Single edits to a nanobody designed against acylphosphatase

Target, acylphosphatase: MAVPSVKDSMVRARIVVRGVVQGVFFRASMREEARRLGLSGWVRNLPDGESVEAVVEGEGEAVERLICWALRGPPAARVKELRVELKPYRGEFRGFEIRY

Starting nanobody (VHH), numbered sequentially along the chain: QVQLQESGGGLVQAGGSLRLSCAASERIDDSYSMGWFRQGPGKEREFAAAIGGPIVILYYADSVKGRFTISRDNDKNTVYLQMNSLKPDDTAVYYCAAGENPSLLLVAEPSGYDYWGQGTQVTVSS

Co-folded model of the target and the binder:
């Protein structure tokens, strides 16, 4: 069974954004954007001081839009690298929340 | 017209490491996504990793997370796949691919790529 297209099905992705992304409202902005897109999951700061990690689930097209948003982030963010790990959908989450 | 040539495959024991290289015949720049796909015995070709965009975007299949690292050297027109902690299930022909991919969702799909290498065999023994 081939991995389904992100456009055509429910997908799960782990996203790590590195750069000037902590202390710039990145998590709050991502929560707002994810909720607008109908996505579920969570977002948190990583202990390295320079990364934000999210796990997101939903329609493939909506996940793509969140990733496109995350490449720029909120106005004060300076994204240097974005890593995406594609995972099978699990239906694990009911909303989108900030984790600590 | 871009021609791609993989190298660096071979036989390695489980737990070992290999680095694959993919040299492009033309300048590859930020407008290209470069990917690695693999096809194991009796299996369909599957996505492993990709790199794209002017901001470095790294994509990995779940099966290789934490073990494989994709990178790009634009001055050498070369993309690399560093493979660590290799397992017998990683045995496959590894294909390099390139495309001017307009959709982030297509980066993990073979249909998102216009140019393909011939493949290099990686064999991981127990």

All structures and effects on binding were predicted by computation, and none was measured.

(1) Following I55F, predicted binding to the target was essentially unaltered. In CDR2 of the binder, I55 had rested against target V79, whereas the larger phenylalanine lay against target L71. One hydrophobic contact thus replaced another. Binder K65 also gained a salt bridge with target E85, without evident benefit. The starting design remained the baseline.

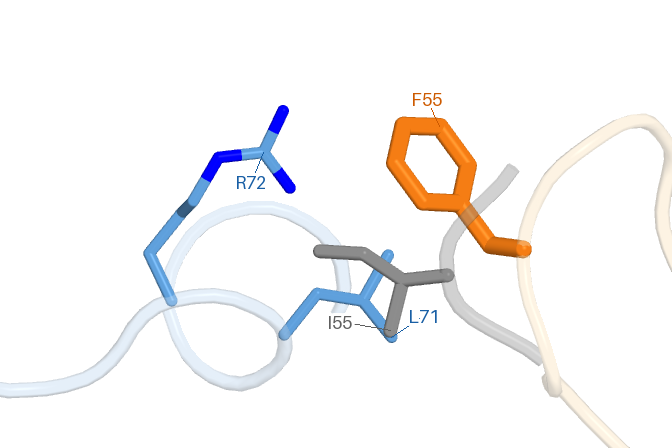
I55F near target L71 and R72, with the old binder overlaid on the new pose; close-ups show the old side chain in gray, the new one in orange and target residues in blue. Throughout, dashed lines are the polar contacts of just the one model drawn; a bond that most other predictions lack is treated as absent in the text.

(2) Introducing L105G into the binder decreased its predicted affinity. L105, in CDR3, had packed against V6 and G60 in the target's helices. The variant could not be placed reliably on the target, so its contacts are unknown. Glycine removes the side chain and loosens the backbone, and either effect may have contributed. The edit was discarded.

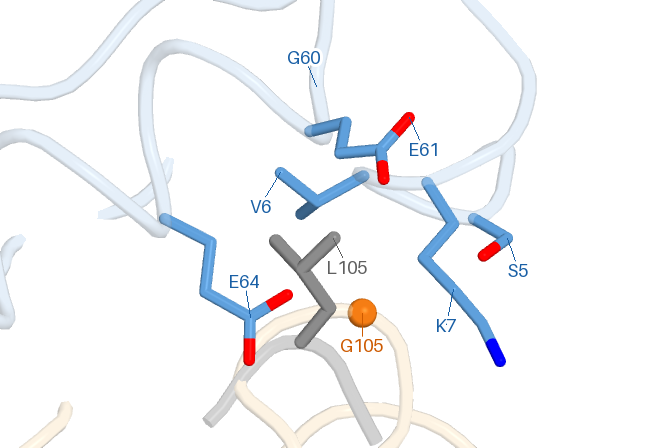
L105G overlaid on the earlier design's pose, near target S5, V6, K7, G60, E61 and E64.

(3) The L58F mutant appeared equivalent to the baseline in predicted binding. Like leucine, phenylalanine at this CDR2 position lay against target E81 and R83 and formed backbone hydrogen bonds with target L82 and V84. Such bonds are typical of paired β-strands, and the aromatic ring apparently neither disturbed the pairing nor added to it. Leucine was retained.

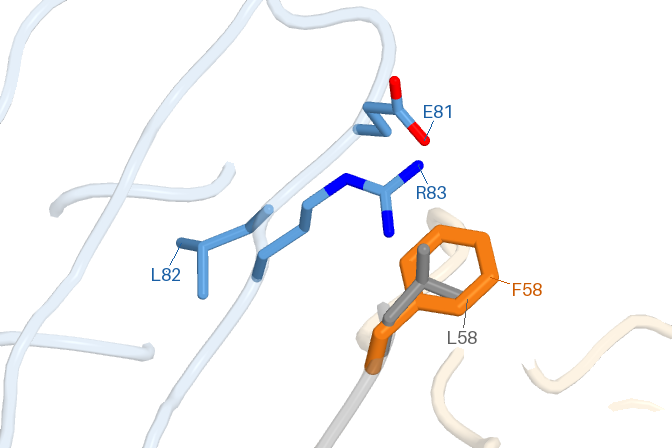
L58F beside target E81, L82 and R83.

(4) When L104A was examined, computed binding was largely unaffected. In CDR3, L104 had packed against the helical target residues E64 and I67 and made a hydrogen bond from its backbone to E64. Alanine kept only the packing against E64, suggesting that the other interactions were dispensable in this design. The baseline was unchanged.

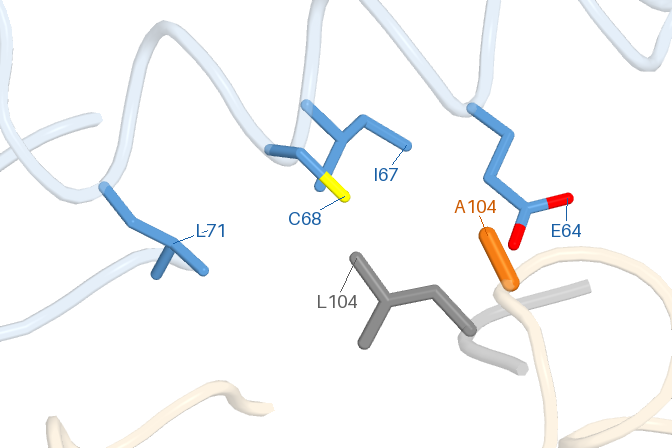
L104A beside target E64, I67, C68 and L71.

(5) The I57V variant was predicted to bind about as well as the baseline. Both isoleucine and valine at this CDR2 position touched target L71. Valine is one carbon smaller but similarly hydrophobic and β-branched, which probably made the two interchangeable. The edit was not kept.

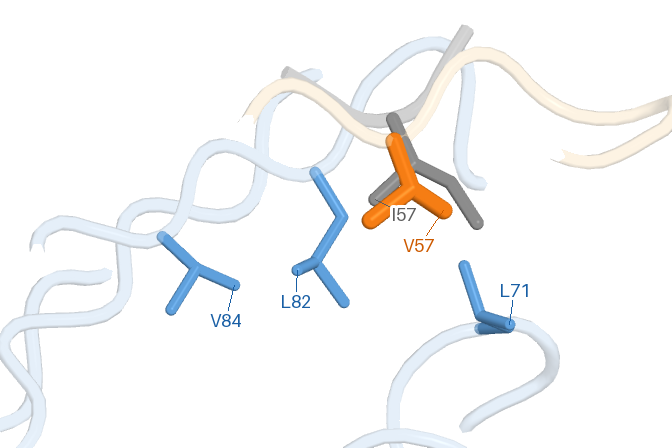
I57V near target L71, L82 and V84.

(6) Assessment of V56P indicated a large gain in predicted binding. This CDR2 residue formed a backbone hydrogen bond with target L82 both before and after the edit, and neighboring binder I55 gained contact with target E81. Proline has no amide hydrogen but can still accept a bond through its carbonyl. Its ring restricts the backbone and may have held CDR2 in a shape suited to the target strand. The variant became the baseline.

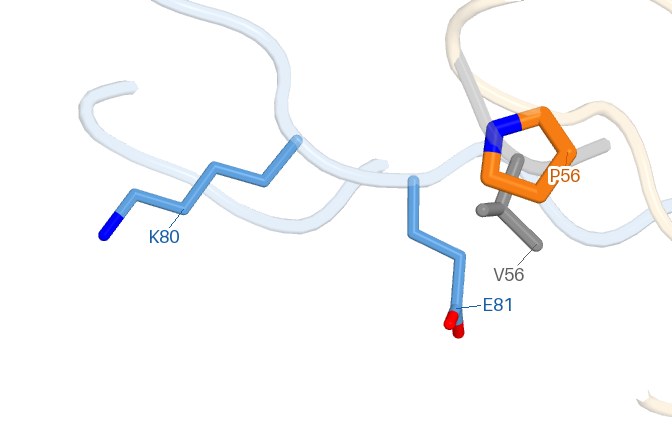
V56P near target K80 and E81.

(7) Following I55V, modelled binding stayed about the same. In the proline-containing baseline, binder I55 contacted target L71, V79, K80 and E81, and valine reached all of them, so isoleucine's extra carbon seemed unnecessary. The salt bridge between binder K65 and target E85 reappeared, again without evident benefit. Isoleucine was retained.

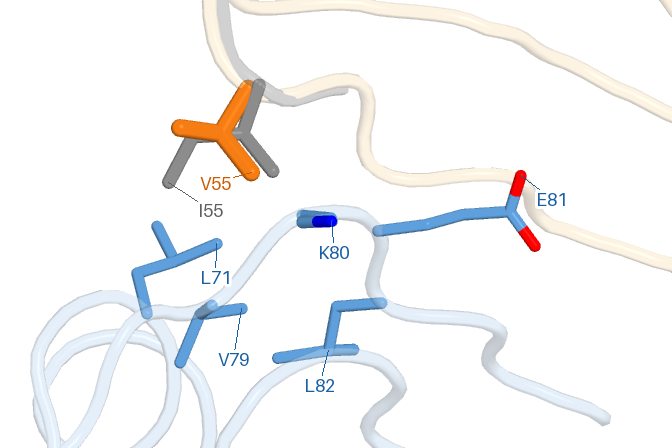
I55V among target L71, V79, K80, E81 and L82.

(8) Introducing I57T increased the binder's predicted affinity. Isoleucine had touched target L71, whereas threonine touched target L82, and binder I55 lost its contact with target E81. Threonine resembles valine in shape but carries a hydroxyl. Since valine had been neutral in an earlier background, polarity may have mattered more than size, although no new hydrogen bond was seen and the contacts did not explain the gain. The baseline now carried V56P+I57T.

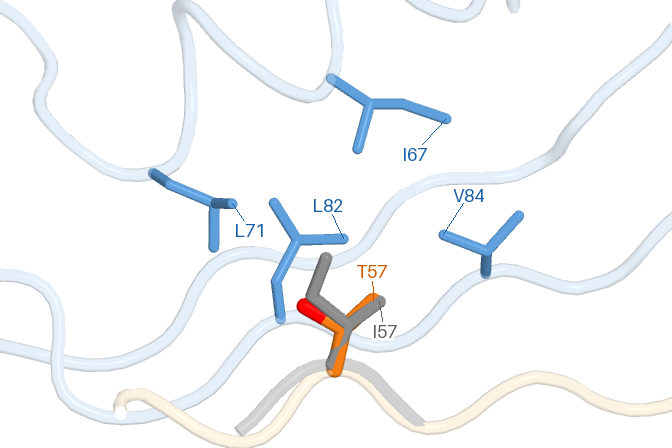
I57T near target I67, L71, L82 and V84.

(9) The L58T mutant appeared to be a step backward in predicted binding. Threonine preserved the backbone hydrogen bonds to target L82 and V84 but lost leucine's packing against target E81. The shorter, more polar side chain presumably covered less of the target strand, and the edit was rejected.

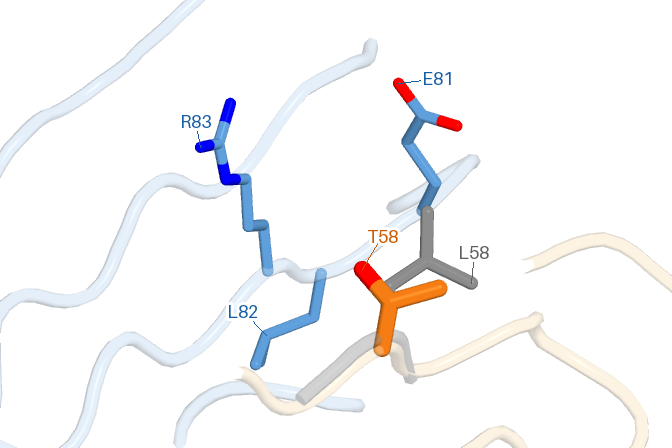
L58T beside target E81, L82 and R83.

(10) When P56I was examined, computed binding was greatly diminished. Isoleucine kept the backbone hydrogen bond to target L82 and added contact with target E81, while binder I55 lost contact with target K80. Isoleucine resembles the original valine, so the result supported the inference that proline's backbone constraint mattered more than hydrophobic bulk. Proline was retained.

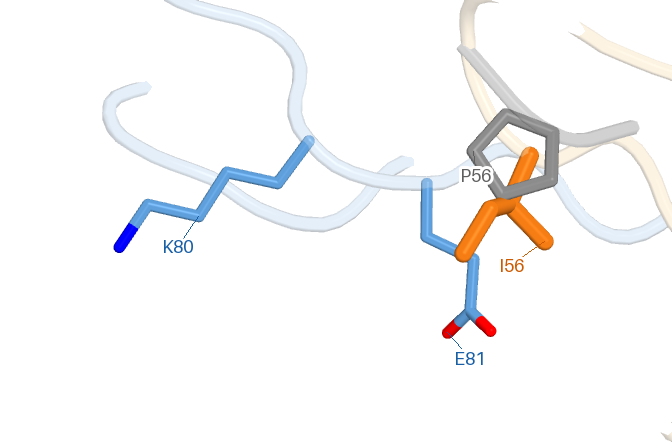
P56I near target K80 and E81.

(11) The L58V variant was predicted to bind far worse than the baseline. The backbone hydrogen bonds to target L82 and V84 persisted, but side-chain packing moved from target E81 to R83. Because valine is nonpolar, polarity alone was unlikely to explain the earlier loss with threonine. Both residues are short and β-branched and both lost E81, whereas the longer leucine and phenylalanine reached it. The edit was discarded.

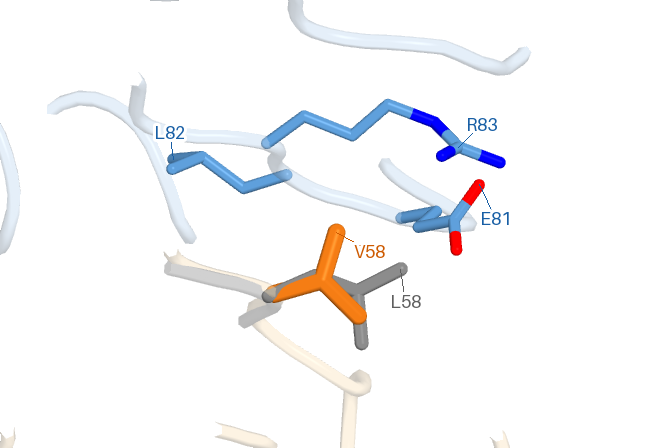
L58V beside target E81, L82 and R83.

(12) Assessment of P56G indicated a large loss in predicted binding. Proline's backbone hydrogen bond to target L82 disappeared, and glycine made no consistent contact with the target. Binder I55 also lost its packing against target V79 and K80. Replacing the most constrained residue with the most flexible one probably loosened this end of CDR2. The baseline was unchanged.

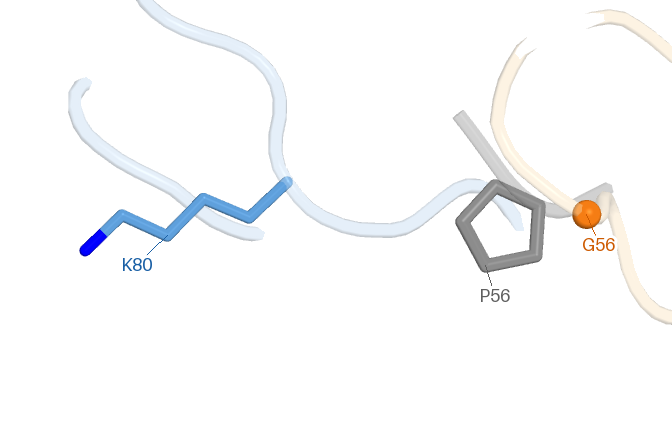
P56G near target K80.

(13) Following Y59R, predicted binding was sharply reduced. The CDR2 tyrosine had packed against target V84, and arginine touched both V84 and L86. However, binder Y60, in the adjacent framework, lost its backbone hydrogen bonds to those same residues, and binder D62 came close to the like-charged target E85. A new salt bridge from binder K65 to target E85 and a contact from binder L105 to target L86 did not compensate. A flexible, charged side chain on this hydrophobic patch may have disrupted the strand pairing. Tyrosine was retained.

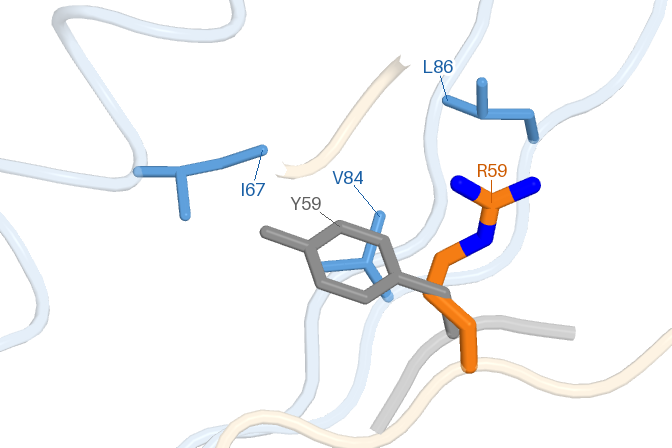
Y59R near target I67, V84 and L86.

(14) Introducing L105E left predicted affinity about unchanged. Leucine had contacted target V6, G60 and E64; glutamate kept V6 and G60 but not E64. Binder T57 also lost contact with target L82. Considered alongside the glycine variant, this suggested that position 105 benefited from a side chain but did not require a hydrophobic one. The edit was not kept.

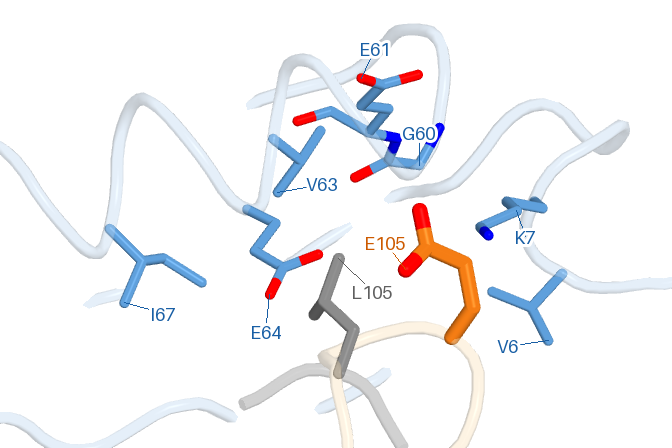
L105E near target V6, K7, G60, E61, V63, E64 and I67.

(15) The S103G mutant appeared to be an improvement in predicted binding. The CDR3 serine had formed a hydrogen bond with target E64, whereas glycine only grazed that residue, and binder T57 lost contact with target L82. These losses did not account for the gain. Glycine may have allowed a more favorable loop conformation, and an exposed hydrogen bond can contribute little because water competes for it. The baseline became V56P+I57T+S103G.

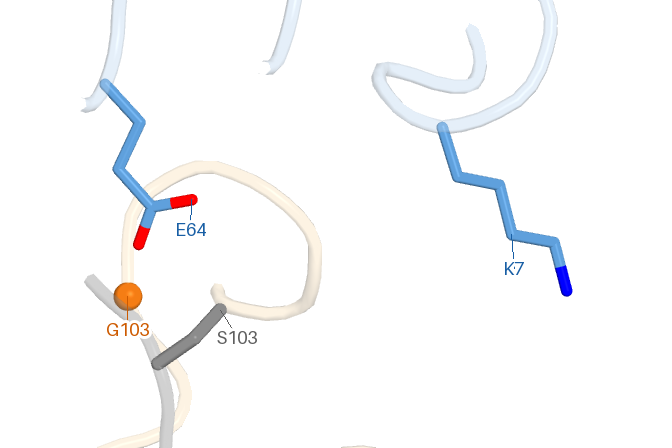
S103G near target K7 and E64.

(16) When A108I was examined, computed binding was essentially unaffected. Alanine at this CDR3 position had only brushed target L86, whereas isoleucine packed against target V6 and L86. Binder T57 regained contact with target L82, the backbone of binder L105 formed a hydrogen bond to target E64, and binder E109 formed one to the backbone of target V6. Why these additions brought no advantage was unclear. Alanine was retained.

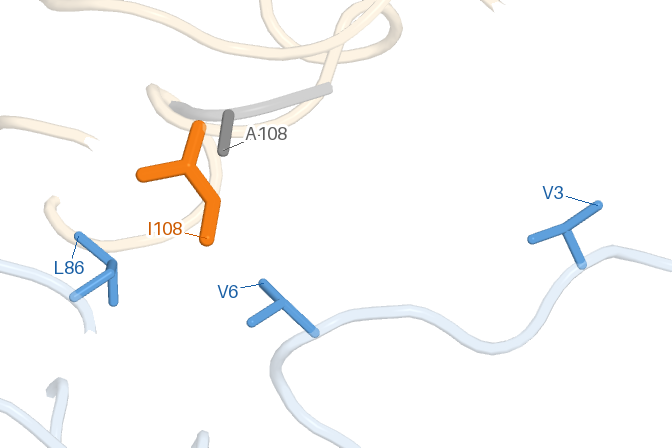
A108I near target V3, V6 and L86.

(17) The I55V variant, made this time in the triple mutant, was predicted to bind about as well as the baseline. Valine preserved isoleucine's contacts with target L71, V79 and K80 and added E81. As before, this site seemed tolerant of differences in hydrophobic side-chain size. The edit was not kept.

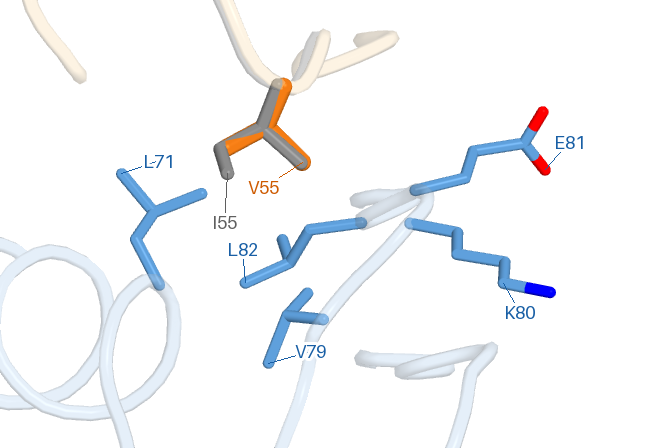
I55V in the triple mutant, among target L71, V79, K80, E81 and L82.

The best design overall carried V56P+I57T+S103G. Its interface was modelled with confidence, and it was predicted to bind far better than the starting nanobody.

Final sequence: QVQLQESGGGLVQAGGSLRLSCAASERIDDSYSMGWFRQGPGKEREFAAAIGGPIPTLYYADSVKGRFTISRDNDKNTVYLQMNSLKPDDTAVYYCAAGENPGLLLVAEPSGYDYWGQGTQVTVSS

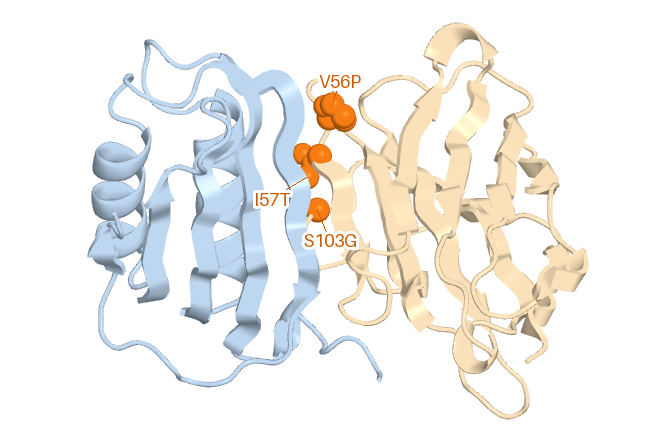
The final complex, with the target in pale blue, the binder in pale orange and side chains that differ from the start as orange spheres.

Overall, the predictions favored a binder that paired with the target strand, with backbone hydrogen bonds from binder P56, L58, Y60 and D62 to target L82, V84 and L86. Along this stretch of the binder, they favored proline at 56, threonine at 57, a side chain long enough to reach target E81 at 58 (leucine or phenylalanine), and tyrosine over arginine at 59, against target V84. Position 55 accepted each hydrophobic residue tried near target L71 and V79. In the framework, binder F47 packed against target L86 and binder D62 formed a salt bridge with target K87, although neither position was varied.

CDR3 met the target's helical surface from G60 to I67. There the predictions favored glycine at binder position 103 and a side chain at 105, where leucine and glutamate were comparable, while position 104 tolerated alanine and 108 tolerated isoleucine. They disfavored valine, isoleucine or glycine at 56, short β-branched residues at 58, arginine at 59 and glycine at 105. Added contacts alone did not reliably improve predicted binding, and the results pointed instead to preserving the strand pairing and the loop shape that appeared to support it.